Fitting an antibody to the helices and strands of UbiE

A surface that mixes charged side chains, hydrophobic patches and exposed backbone poses a difficult problem, because a partner must cover the nonpolar parts while compensating the polar groups for the water they lose. The bacterial ubiquinone/menaquinone biosynthesis C-methyltransferase UbiE presented such a surface to an antibody Fv. All structures here were computed, and every statement about binding is a prediction drawn from them rather than a measurement.

The target sequence: MRDEHTQRWQQRYRESPPERMPWHREQPAETLVEAVRRGLLPKGVTIDLGCGTGTDLMYLAQQGYRVIGVDIATEPLCFARERFREAGLDIPLIQADARFLPFRDASIDLICDSGCFHSFAPEIRPMYARSVARVLKPGGILFMREFHADQPQPPEGGPYRLKLEEFFEVFTPHFRFLSVGEAYYHDLPPDRCRLHVLRLQRR

The starting antibody, numbered sequentially along each chain: VH: QVQLVQSGAEVKKPGASVKVSCKASGYTFTEGFINWVRQAPGQGLEWMGDIYPANGNTQYDKKFQGRVTMTRDTSISTAYMELSRLRSDDTAVYYCARDQGVYYIRGALDVWGQGTTVTVSS VL: DIQMTQSPSFLSASVGDRVTITCRASQGIYNFLAWYQQKPEKAPKRLIYAADELASGVPSRFSGSGSGTEFTLTISSLQPEDFATYYCQQYVGFRGTFGQGTKLEIK

In silico complex, binder last:
């Protein structure tokens, strides 16, 4: 049975096609491209959480990563599948909740999360952290890009704007932080959409 | 070897401007940040701002906002810091220093320039 | 803004002594803390990053520890070349805030 979080995202995609959403990108995220180019992300079995229409997945596949896309909403996955077929790419896509990932323990080398974690209310964030920690190998990497607290918050509800201390609190039981930083969501003015960019390593 | 070499000492009068250069070698200049840190006589280290050479984006400490401009010329791997409307309390050694972050990830300052003494006196 | 407070501001010690210098952050910074050594009229030199990682070429008598808000630099047996000023710096935010420094002098 779907919860309210799931239904909200599915309804949003019914109201507009995925390619018209503010977060749909024609190019892979600059933060991801730079991390790959700098050798900061290990090649291996890779999940993209909240993969949407699959732009980052296509990039990672072209860079030699063995990628799997995960999203709670079915509509963007349908669009992603068509894009992959047209590009001759065979990338698995799974509808799943990031809190209950359908992968074996310690089977994943890299998880990328662009904007998935910041949709969770504070009380359920530990569930996300346990889920991603479970599926990552010891030494595996979680690469996160989430909204920064240093900008006006919308009315109550997600997406949340986060302080670094909130990440430290949630993730240190299972992860060490390799790096922290900030960037801008490249489809919006920099001063309105500031991001945390984090690399975490499973203990 | 990674190296940052700064321009020479400057003597200025109050109200003037100074522009200090920082030439990088031994690494890809567009990979990493150049930070500017100053040190007044007998005082500690004070961060002024940084620039990301790949795109020219800057950020400045509020204390210097409106008086400092940081720029770069990627064709000669050189960063610049210009401080205007100088006052006597701007007398300091000005350092450039690299962190090996990308434009969204920061690191510790692993390589420092030799420093440039700027003296502001009437 | 994250404030960094070092103690002591001044320390007198003899060759062979064990010395500790502390640094406190005004909020949690995990382990994103560096230590620098600065000799008179020279640029600072990085000693420690990530709270406890020794930079390349730094002698093993230097060590760092701590996490969260409290951090310590230790020199296990002072050598003549270790008399200098030491600074901590946080690097979790865009602004790299420094401690005020600790001057270590020969007794």
């Amino acid at each position: 049975m779907r919860d309210e979080h799931t239904q909200r995202w599915q309804q949003r995609y019914r109201e507009s096609p995925p390619e018209r959403m503010p977060w749909h990108r024609e190019q892979p995220a600059e933060t991801l491209v730079e991390a790959v180019r700098r050798g900061l992300l290990p090649k291996g079995v890779t999940i993209d959480l909240g993969c949407g229409t699959g732009t980052d997945l296509m990039y990672l596949a072209q860079q030699g990563y063995r990628v799997i896309g995960v999203d709670i909403a079915t509509e963007p996955l349908c669009f992603a599948r068509e894009r992959f077929r047209e590009a001759g790419l065979d990338i698995p896509l799974i509808q799943a909740d990031a809190r209950f990932l359908p992968f074996r323990d310690a089977s994943i080398d890299l998880i990328c999360d662009s904007g998935c974690f910041h949709s969770f209310a504070p009380e359920i964030r530990p569930m996300y952290a346990r889920s991603v920690a479970r599926v990552l190998k010891p030494g595996g990497i979680l690469f996160m890009r989430e909204f920064h607290a240093d900008q006006p918050q919308p009315p109550e509800g997600g997406p949340y704007r986060l302080k670094l201390e909130e990440f430290f609190e949630v993730f240190t039981p299972h992860f060490r932080f390799l790096s922290v930083g900030e960037a801008y969501y490249h489809d919006l003015p920099p001063d309105r959409c500031r991001l945390h960019v984090l690399r975490l390593q499973r203990r | 070897q990674v190296q940052l070499v700064q321009s020479g000492a400057e003597v200025k009068k109050p109200g003037a401007s100074v522009k200090v250069s920082c030439k990088a070698s031994g690494y890809t200049f567009t990979e990493g940040f150049i930070n500017w840190v100053r040190q007044a006589p007998g005082q500690g280290l004070e961060w002024m701002g940084d620039i990301y050479p790949a795109n020219g984006n800057t950020q400045y400490d509020k204390k210097f906002q409106g008086r400092v401009t940081m720029t770069r010329d990627t064709s000669i791997s050189t960063a610049y810091m210009e401080l205007s409307r100088l006052r006597s309390d701007d007398t300091a050694v000005y350092y450039c220093a690299r962190d090996q972050g990308v434009y969204y990830i920061r690191g510790a300052l692993d390589v420092w320039g030799q420093g440039t003494t700027v003296t502001v006196s009437s | 803004d994250i404030q960094m407070t070092q103690s002591p501001s001044f320390l007198s010690a003899s060759v062979g002594d064990r010395v500790t210098i502390t640094c406190r952050a005004s909020q949690g910074i995990y382990n994103f803390l560096a230590w620098y050594q600065q000799k008179p009229e020279k640029a600072p030199k990085r000693l420690i990053y990530a709270a406890d990682e020794l930079a390349s070429g730094v002698p093993s008598r230097f060590s760092g520890s701590g996490s969260g808000t409290e951090f310590t630099l230790t020199i296990s047996s002072l050598q003549p070349e270790d008399f200098a000023t030491y600074y901590c710096q946080q690097y979790v935010g865009f602004r790299g805030t420094f401690g005020q420094g600790t001057k270590l002098e020969i007794k």

In the starting model, the third heavy-chain hypervariable loop reached from the target helix bearing Glu34 and Arg38 to the strand bearing Val180 and Glu182. Light-chain Tyr30 and Phe32 lay against target Phe168 and Phe177. Each variant was made from the best design so far, called the reference, and compared with it.

The first variant carried heavy-chain E31W, replacing a glutamate that formed a salt bridge with target Arg37 and rested against Arg38. Relative to the reference, the mutation greatly weakened the predicted association. No reliable bound arrangement emerged, but exchanging a complementary charge for a bulky indole beside two arginines was a plausible cause.

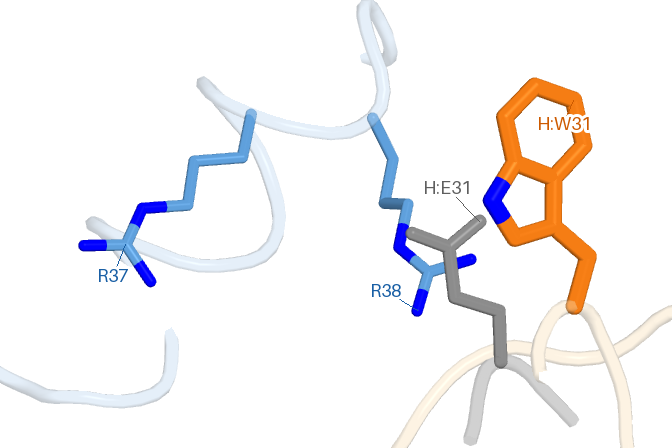
Heavy-chain E31W, with the old side chain in gray, the new one in orange, and target Arg37 and Arg38 in blue. Throughout, dashed lines are the polar contacts of just the one model drawn; the description keeps to bonds found in a majority of the models.

Next came light-chain G93T, at a third-loop glycine with no lasting target contact. Predicted affinity rose, and the variant became the reference. The threonine only grazed target Glu182, so the gain may have come from restricting a flexible backbone.

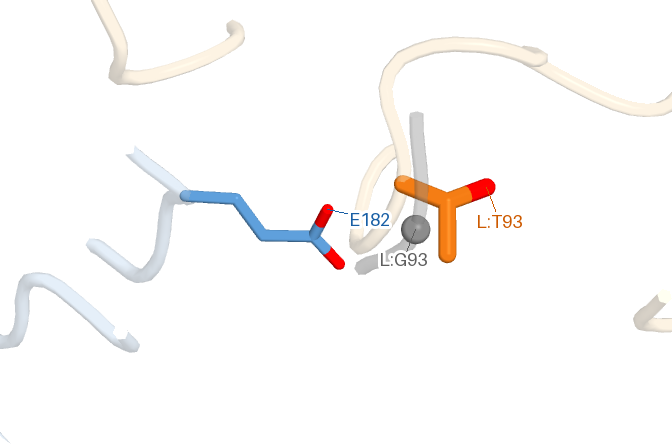
Light-chain G93T beside target Glu182.

Heavy-chain R106V replaced a third-loop arginine that, in this reference, just brushed target Val180. With the mutation made, the reference remained by far the better predicted binder. The variant could not be placed with confidence. Position 106 had paired its backbone with that of Val180 in the starting model, and a β-branched side chain may have disturbed the local geometry.

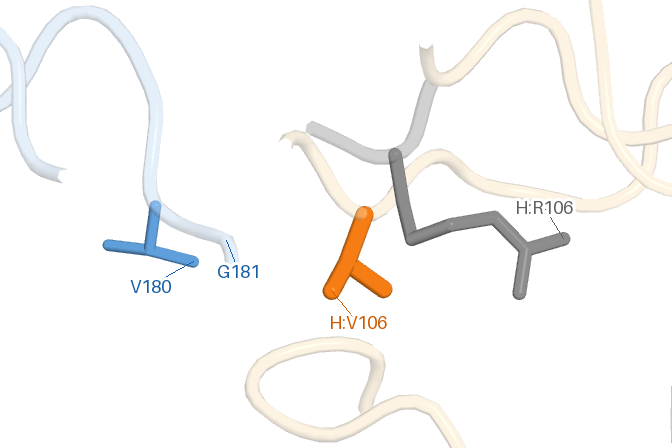
Heavy-chain R106V near target Val180 and Gly181.

Light-chain Y30L changed a first-loop tyrosine that lay against target Phe168 and Phe177 and hydrogen-bonded to the latter's backbone. The mutation sharply weakened the modelled association and left no trustworthy pose. Leucine is hydrophobic but offers neither a flat ring nor a hydroxyl, and either loss could have mattered.

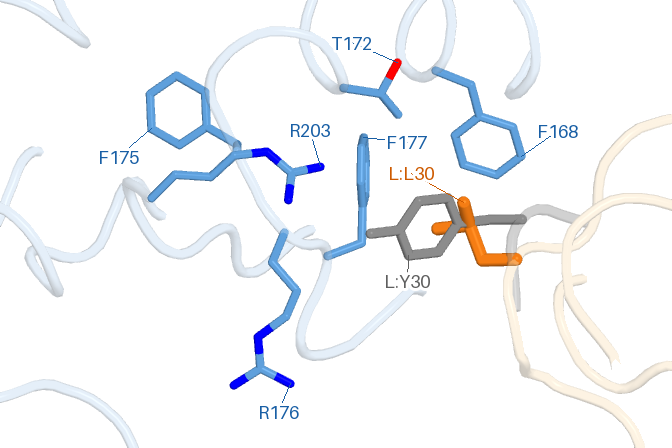
Light-chain Y30L among target residues including Phe168, Thr172 and Phe177.

In heavy-chain A54Y + Y104F, the second-loop alanine had made no steady contact, whereas the third-loop tyrosine had touched target Thr31 and Ala183 and paired its backbone with Glu182. Computed affinity was raised, and both mutations were carried forward. Phe104 kept the backbone bond and settled against target Thr31, Glu34, Ala35 and Val197. Tyr54 met target Arg37, which also gained a hydrogen bond from heavy-chain Tyr52. Easier burial of a ring without a hydroxyl, better coverage of the arginine, or both could account for the gain.

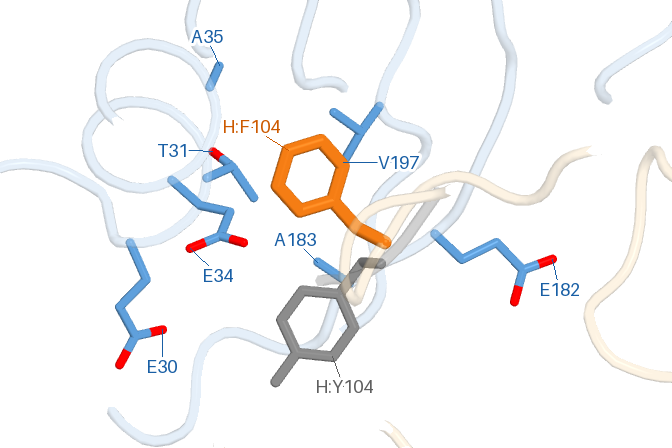
Heavy-chain Y104F with target residues including Thr31, Glu34, Ala35, Glu182 and Val197.

Heavy-chain Q100E + light-chain F94R altered the third loop of each chain. The glutamine had lightly touched target Arg38, and the phenylalanine had no persistent contact in the reference. The variant was predicted to outperform the reference and took its place. Glu100 still only skimmed Arg38, and Arg94 found no steady partner, so the contacts did not explain the result. Longer-range electrostatic attraction was one possibility.

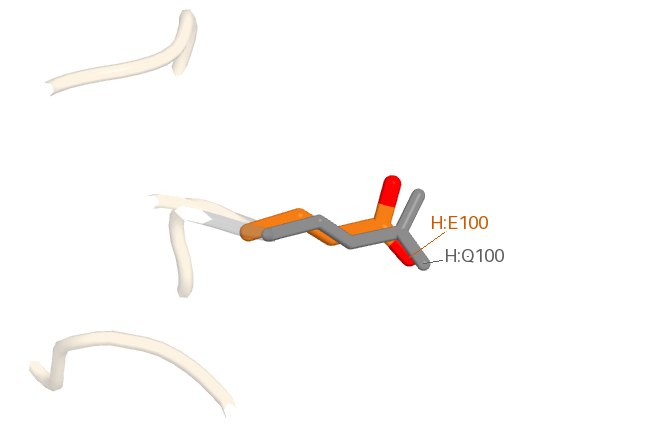
Heavy-chain Q100E, with no target residue near enough to be drawn.

Heavy-chain R106N returned to the arginine at the fringe of target Val180. The mutation strengthened the predicted association and was retained. Asn106 formed a backbone-to-backbone hydrogen bond with Val180, while light-chain Gln27, Tyr30 and Phe32 gained contacts with target Glu165, Thr172 and Phe168, respectively. Hydrogen bonds from the backbones of heavy-chain Gly101 and Phe104 and light-chain Gly28 were lost. The positive charge thus appeared dispensable, and asparagine, which tolerates backbone shapes that valine disfavors, may have let the interface resettle.

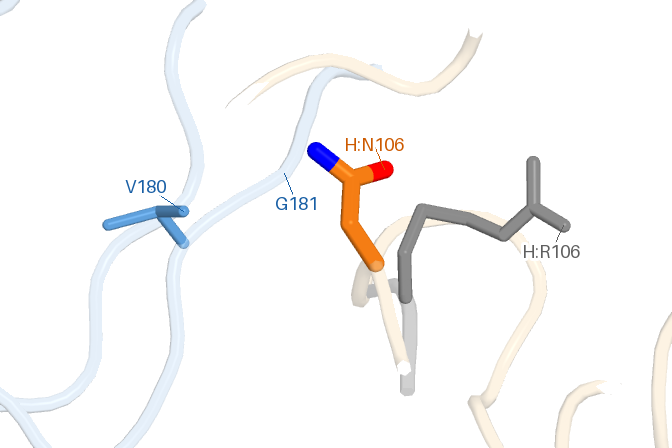
Heavy-chain R106N near target Val180 and Gly181.

Heavy-chain V102D + I105T made two third-loop residues polar. The valine had nestled against target Glu34, Arg38 and Leu40, and the isoleucine against Ser179. Predicted affinity was lowered, and the reference stood. Thr105 still met Ser179, but Asp102 kept only Arg38. Among other shifts, heavy-chain Phe104 regained its backbone bond to target Glu182 but left Ala35. Lost nonpolar packing was a likely cost, although this variant could not apportion it.

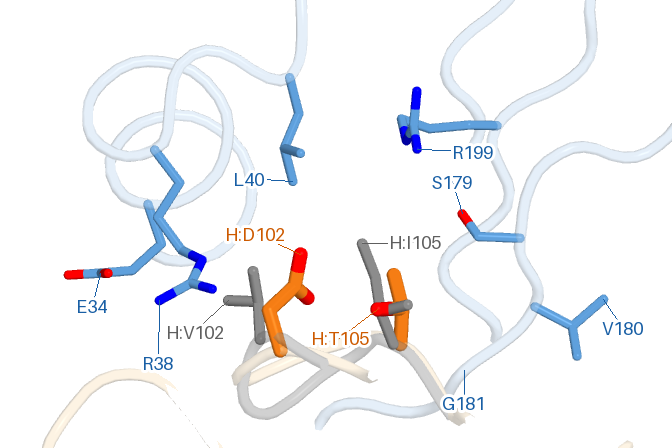
Heavy-chain V102D + I105T with target residues including Glu34, Arg38, Leu40 and Ser179.

Heavy-chain V102D + light-chain N31K combined the same valine replacement with a change at a first-loop asparagine that had no regular target partner. The reference was again expected to be the better binder. Asp102 formed a salt bridge with target Arg38, while Lys31 made no stable contact. The ion pair apparently did not repay the packing lost at target Glu34 and Leu40.

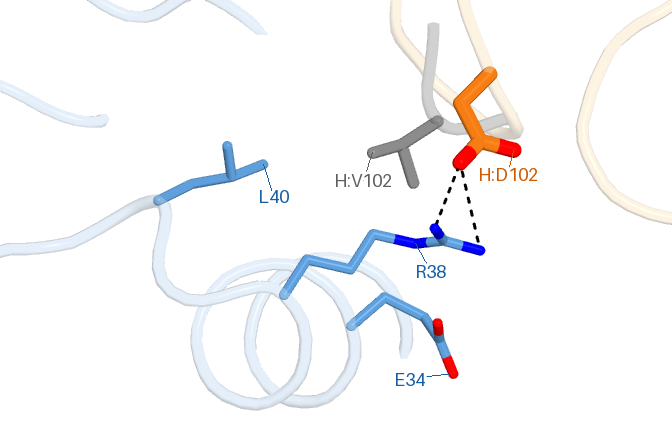
Heavy-chain V102D facing target Glu34, Arg38 and Leu40.

Light-chain F32W enlarged a first-loop ring that covered target Phe168 and the strand from Phe177 to Val180. Relative to the reference, it greatly weakened the computed association. Tryptophan kept most of these neighbors but lost Leu178, and light-chain Tyr30 and Val92 parted from target Thr172 and Leu164, respectively. The larger ring probably pushed a close-fitting patch out of alignment.

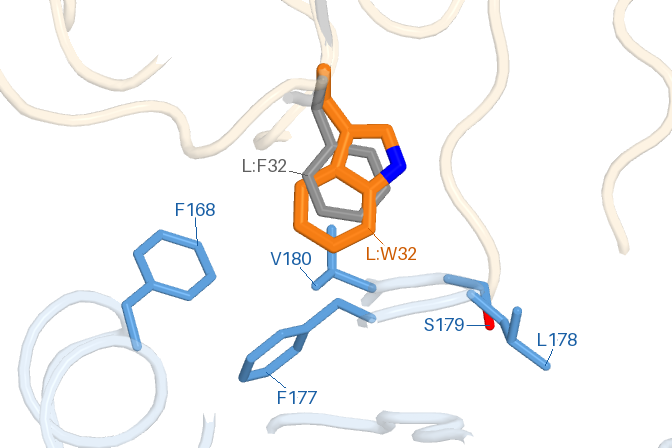
Light-chain F32W against target Phe168 and Phe177 through Val180.

Light-chain A55D + G96T changed residues in the second and third loops, neither in sustained contact with the target. Predicted affinity was about the same, and the reference was kept. The new side chains also stayed clear of the target, which may explain the tolerance, although light-chain Val92 lost contact with target Leu164.

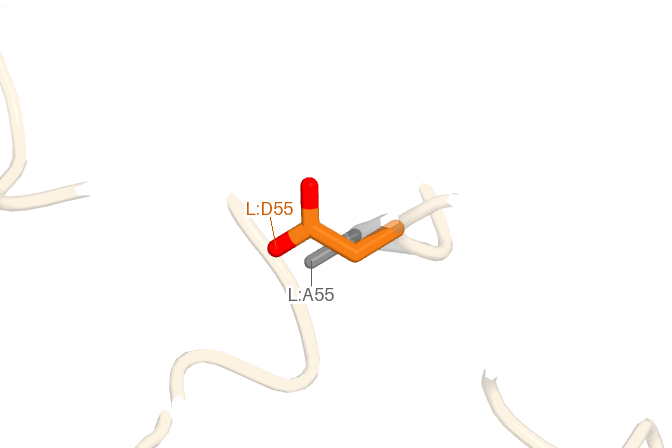
Light-chain A55D, with no target residue near enough to be drawn.

Heavy-chain V102D was then made alone, removing the valine from among target Glu34, Arg38 and Leu40. The reference remained the better predicted binder. Aspartate both packed against Arg38 and formed a salt bridge with it, and light-chain Gln27 gained packing against target Glu165, but the contacts with Glu34 and Leu40 disappeared. This mutation therefore sufficed for a loss, probably because it gave up nonpolar contact and required partial dehydration of a carboxylate.

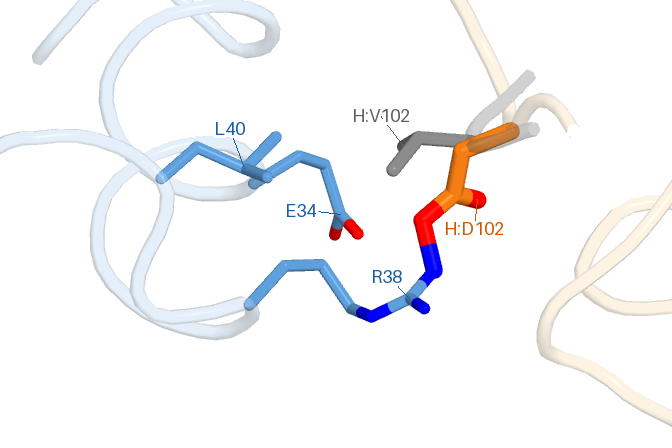
Heavy-chain V102D with target Glu34, Arg38 and Leu40.

Heavy-chain E31D + V102D replaced that valine and also shortened the first-loop glutamate, which now bridged target Arg37 and Arg38. The pair weakened the predicted association and was dropped. Both aspartates touched Arg38 without forming salt bridges, and Asp102 lay near the like charge of target Glu34. Light-chain Gln27 and Val92 also lost contacts. Shorter reach and repulsion were plausible penalties, but the cost of E31D itself was not isolated.

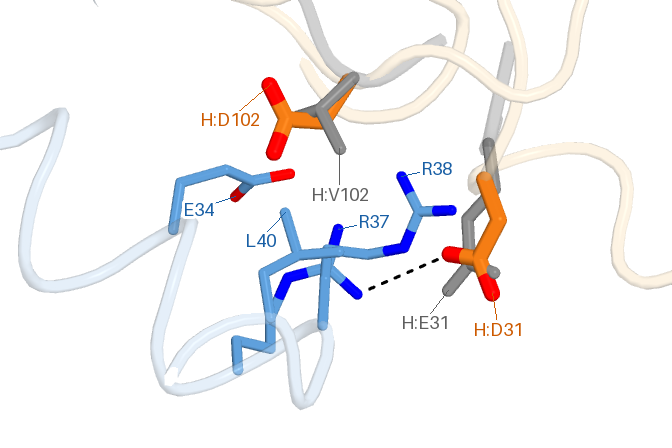
Heavy-chain E31D + V102D with target Glu34, Arg37, Arg38 and Leu40.

Heavy-chain F104M + light-chain V92S replaced a ring seated among target Thr31, Glu34, Ala35, Phe143 and Val197, and a third-loop valine touching target Leu164 and Phe168. Predicted affinity fell steeply, and no dependable complex was obtained. Flexible methionine and small, polar serine may each have filled these sites poorly, but their effects could not be separated.

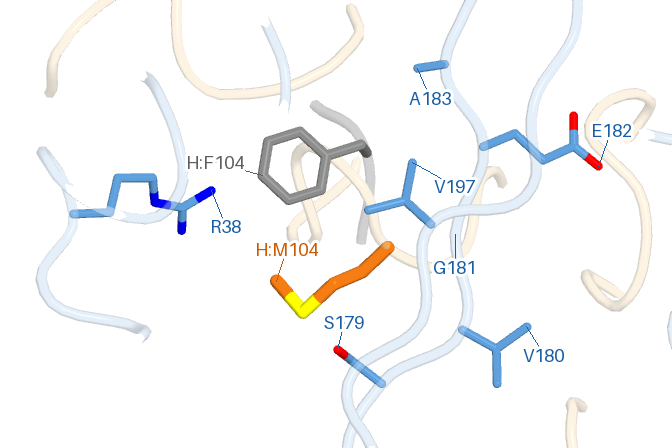
Heavy-chain F104M near target residues including Arg38, Val180, Glu182 and Val197.

The best design overall carried heavy-chain A54Y + Q100E + Y104F + R106N and light-chain G93T + F94R. It was predicted to bind far better than the starting antibody, and its interface was modelled with confidence.

Its sequence: VH: QVQLVQSGAEVKKPGASVKVSCKASGYTFTEGFINWVRQAPGQGLEWMGDIYPYNGNTQYDKKFQGRVTMTRDTSISTAYMELSRLRSDDTAVYYCARDEGVYFINGALDVWGQGTTVTVSS VL: DIQMTQSPSFLSASVGDRVTITCRASQGIYNFLAWYQQKPEKAPKRLIYAADELASGVPSRFSGSGSGTEFTLTISSLQPEDFATYYCQQYVTRRGTFGQGTKLEIK

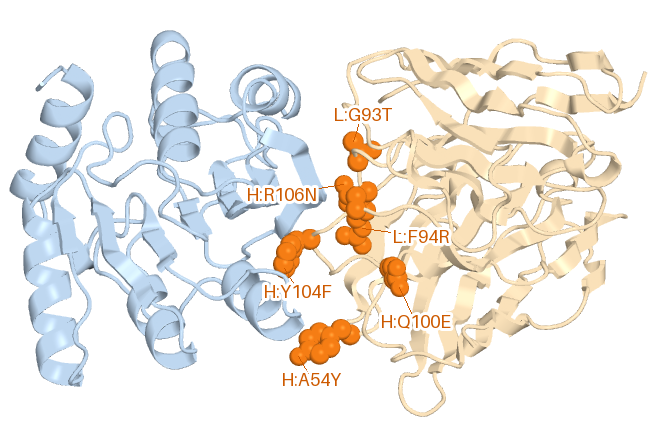
The final complex, with the target in pale blue, the antibody in pale orange, and side chains that differ from the start as orange spheres.

Taken together, the predictions favored closely fitted aromatic rings: light-chain Tyr30 and Phe32 over target Phe168 and Phe177, and heavy-chain Phe104 between the target helix and Phe143 and Val197. Beside them, heavy-chain position 102 favored nonpolar valine over aspartate, and light-chain Val92 covered target Leu164 and Phe168. Charge was best placed at heavy-chain Glu31, which reached both Arg37 and Arg38 of the target. Asparagine suited heavy-chain position 106, whose backbone paired with target Val180, and threonine was preferred to glycine at light-chain position 93. The predictions argued against tryptophan at heavy-chain 31 or light-chain 32, leucine at light-chain 30, valine at heavy-chain 106, and giving up heavy-chain Phe104 and light-chain Val92 together. They also disfavored trading the packing of heavy-chain Val102 for a negative charge, even when a salt bridge formed.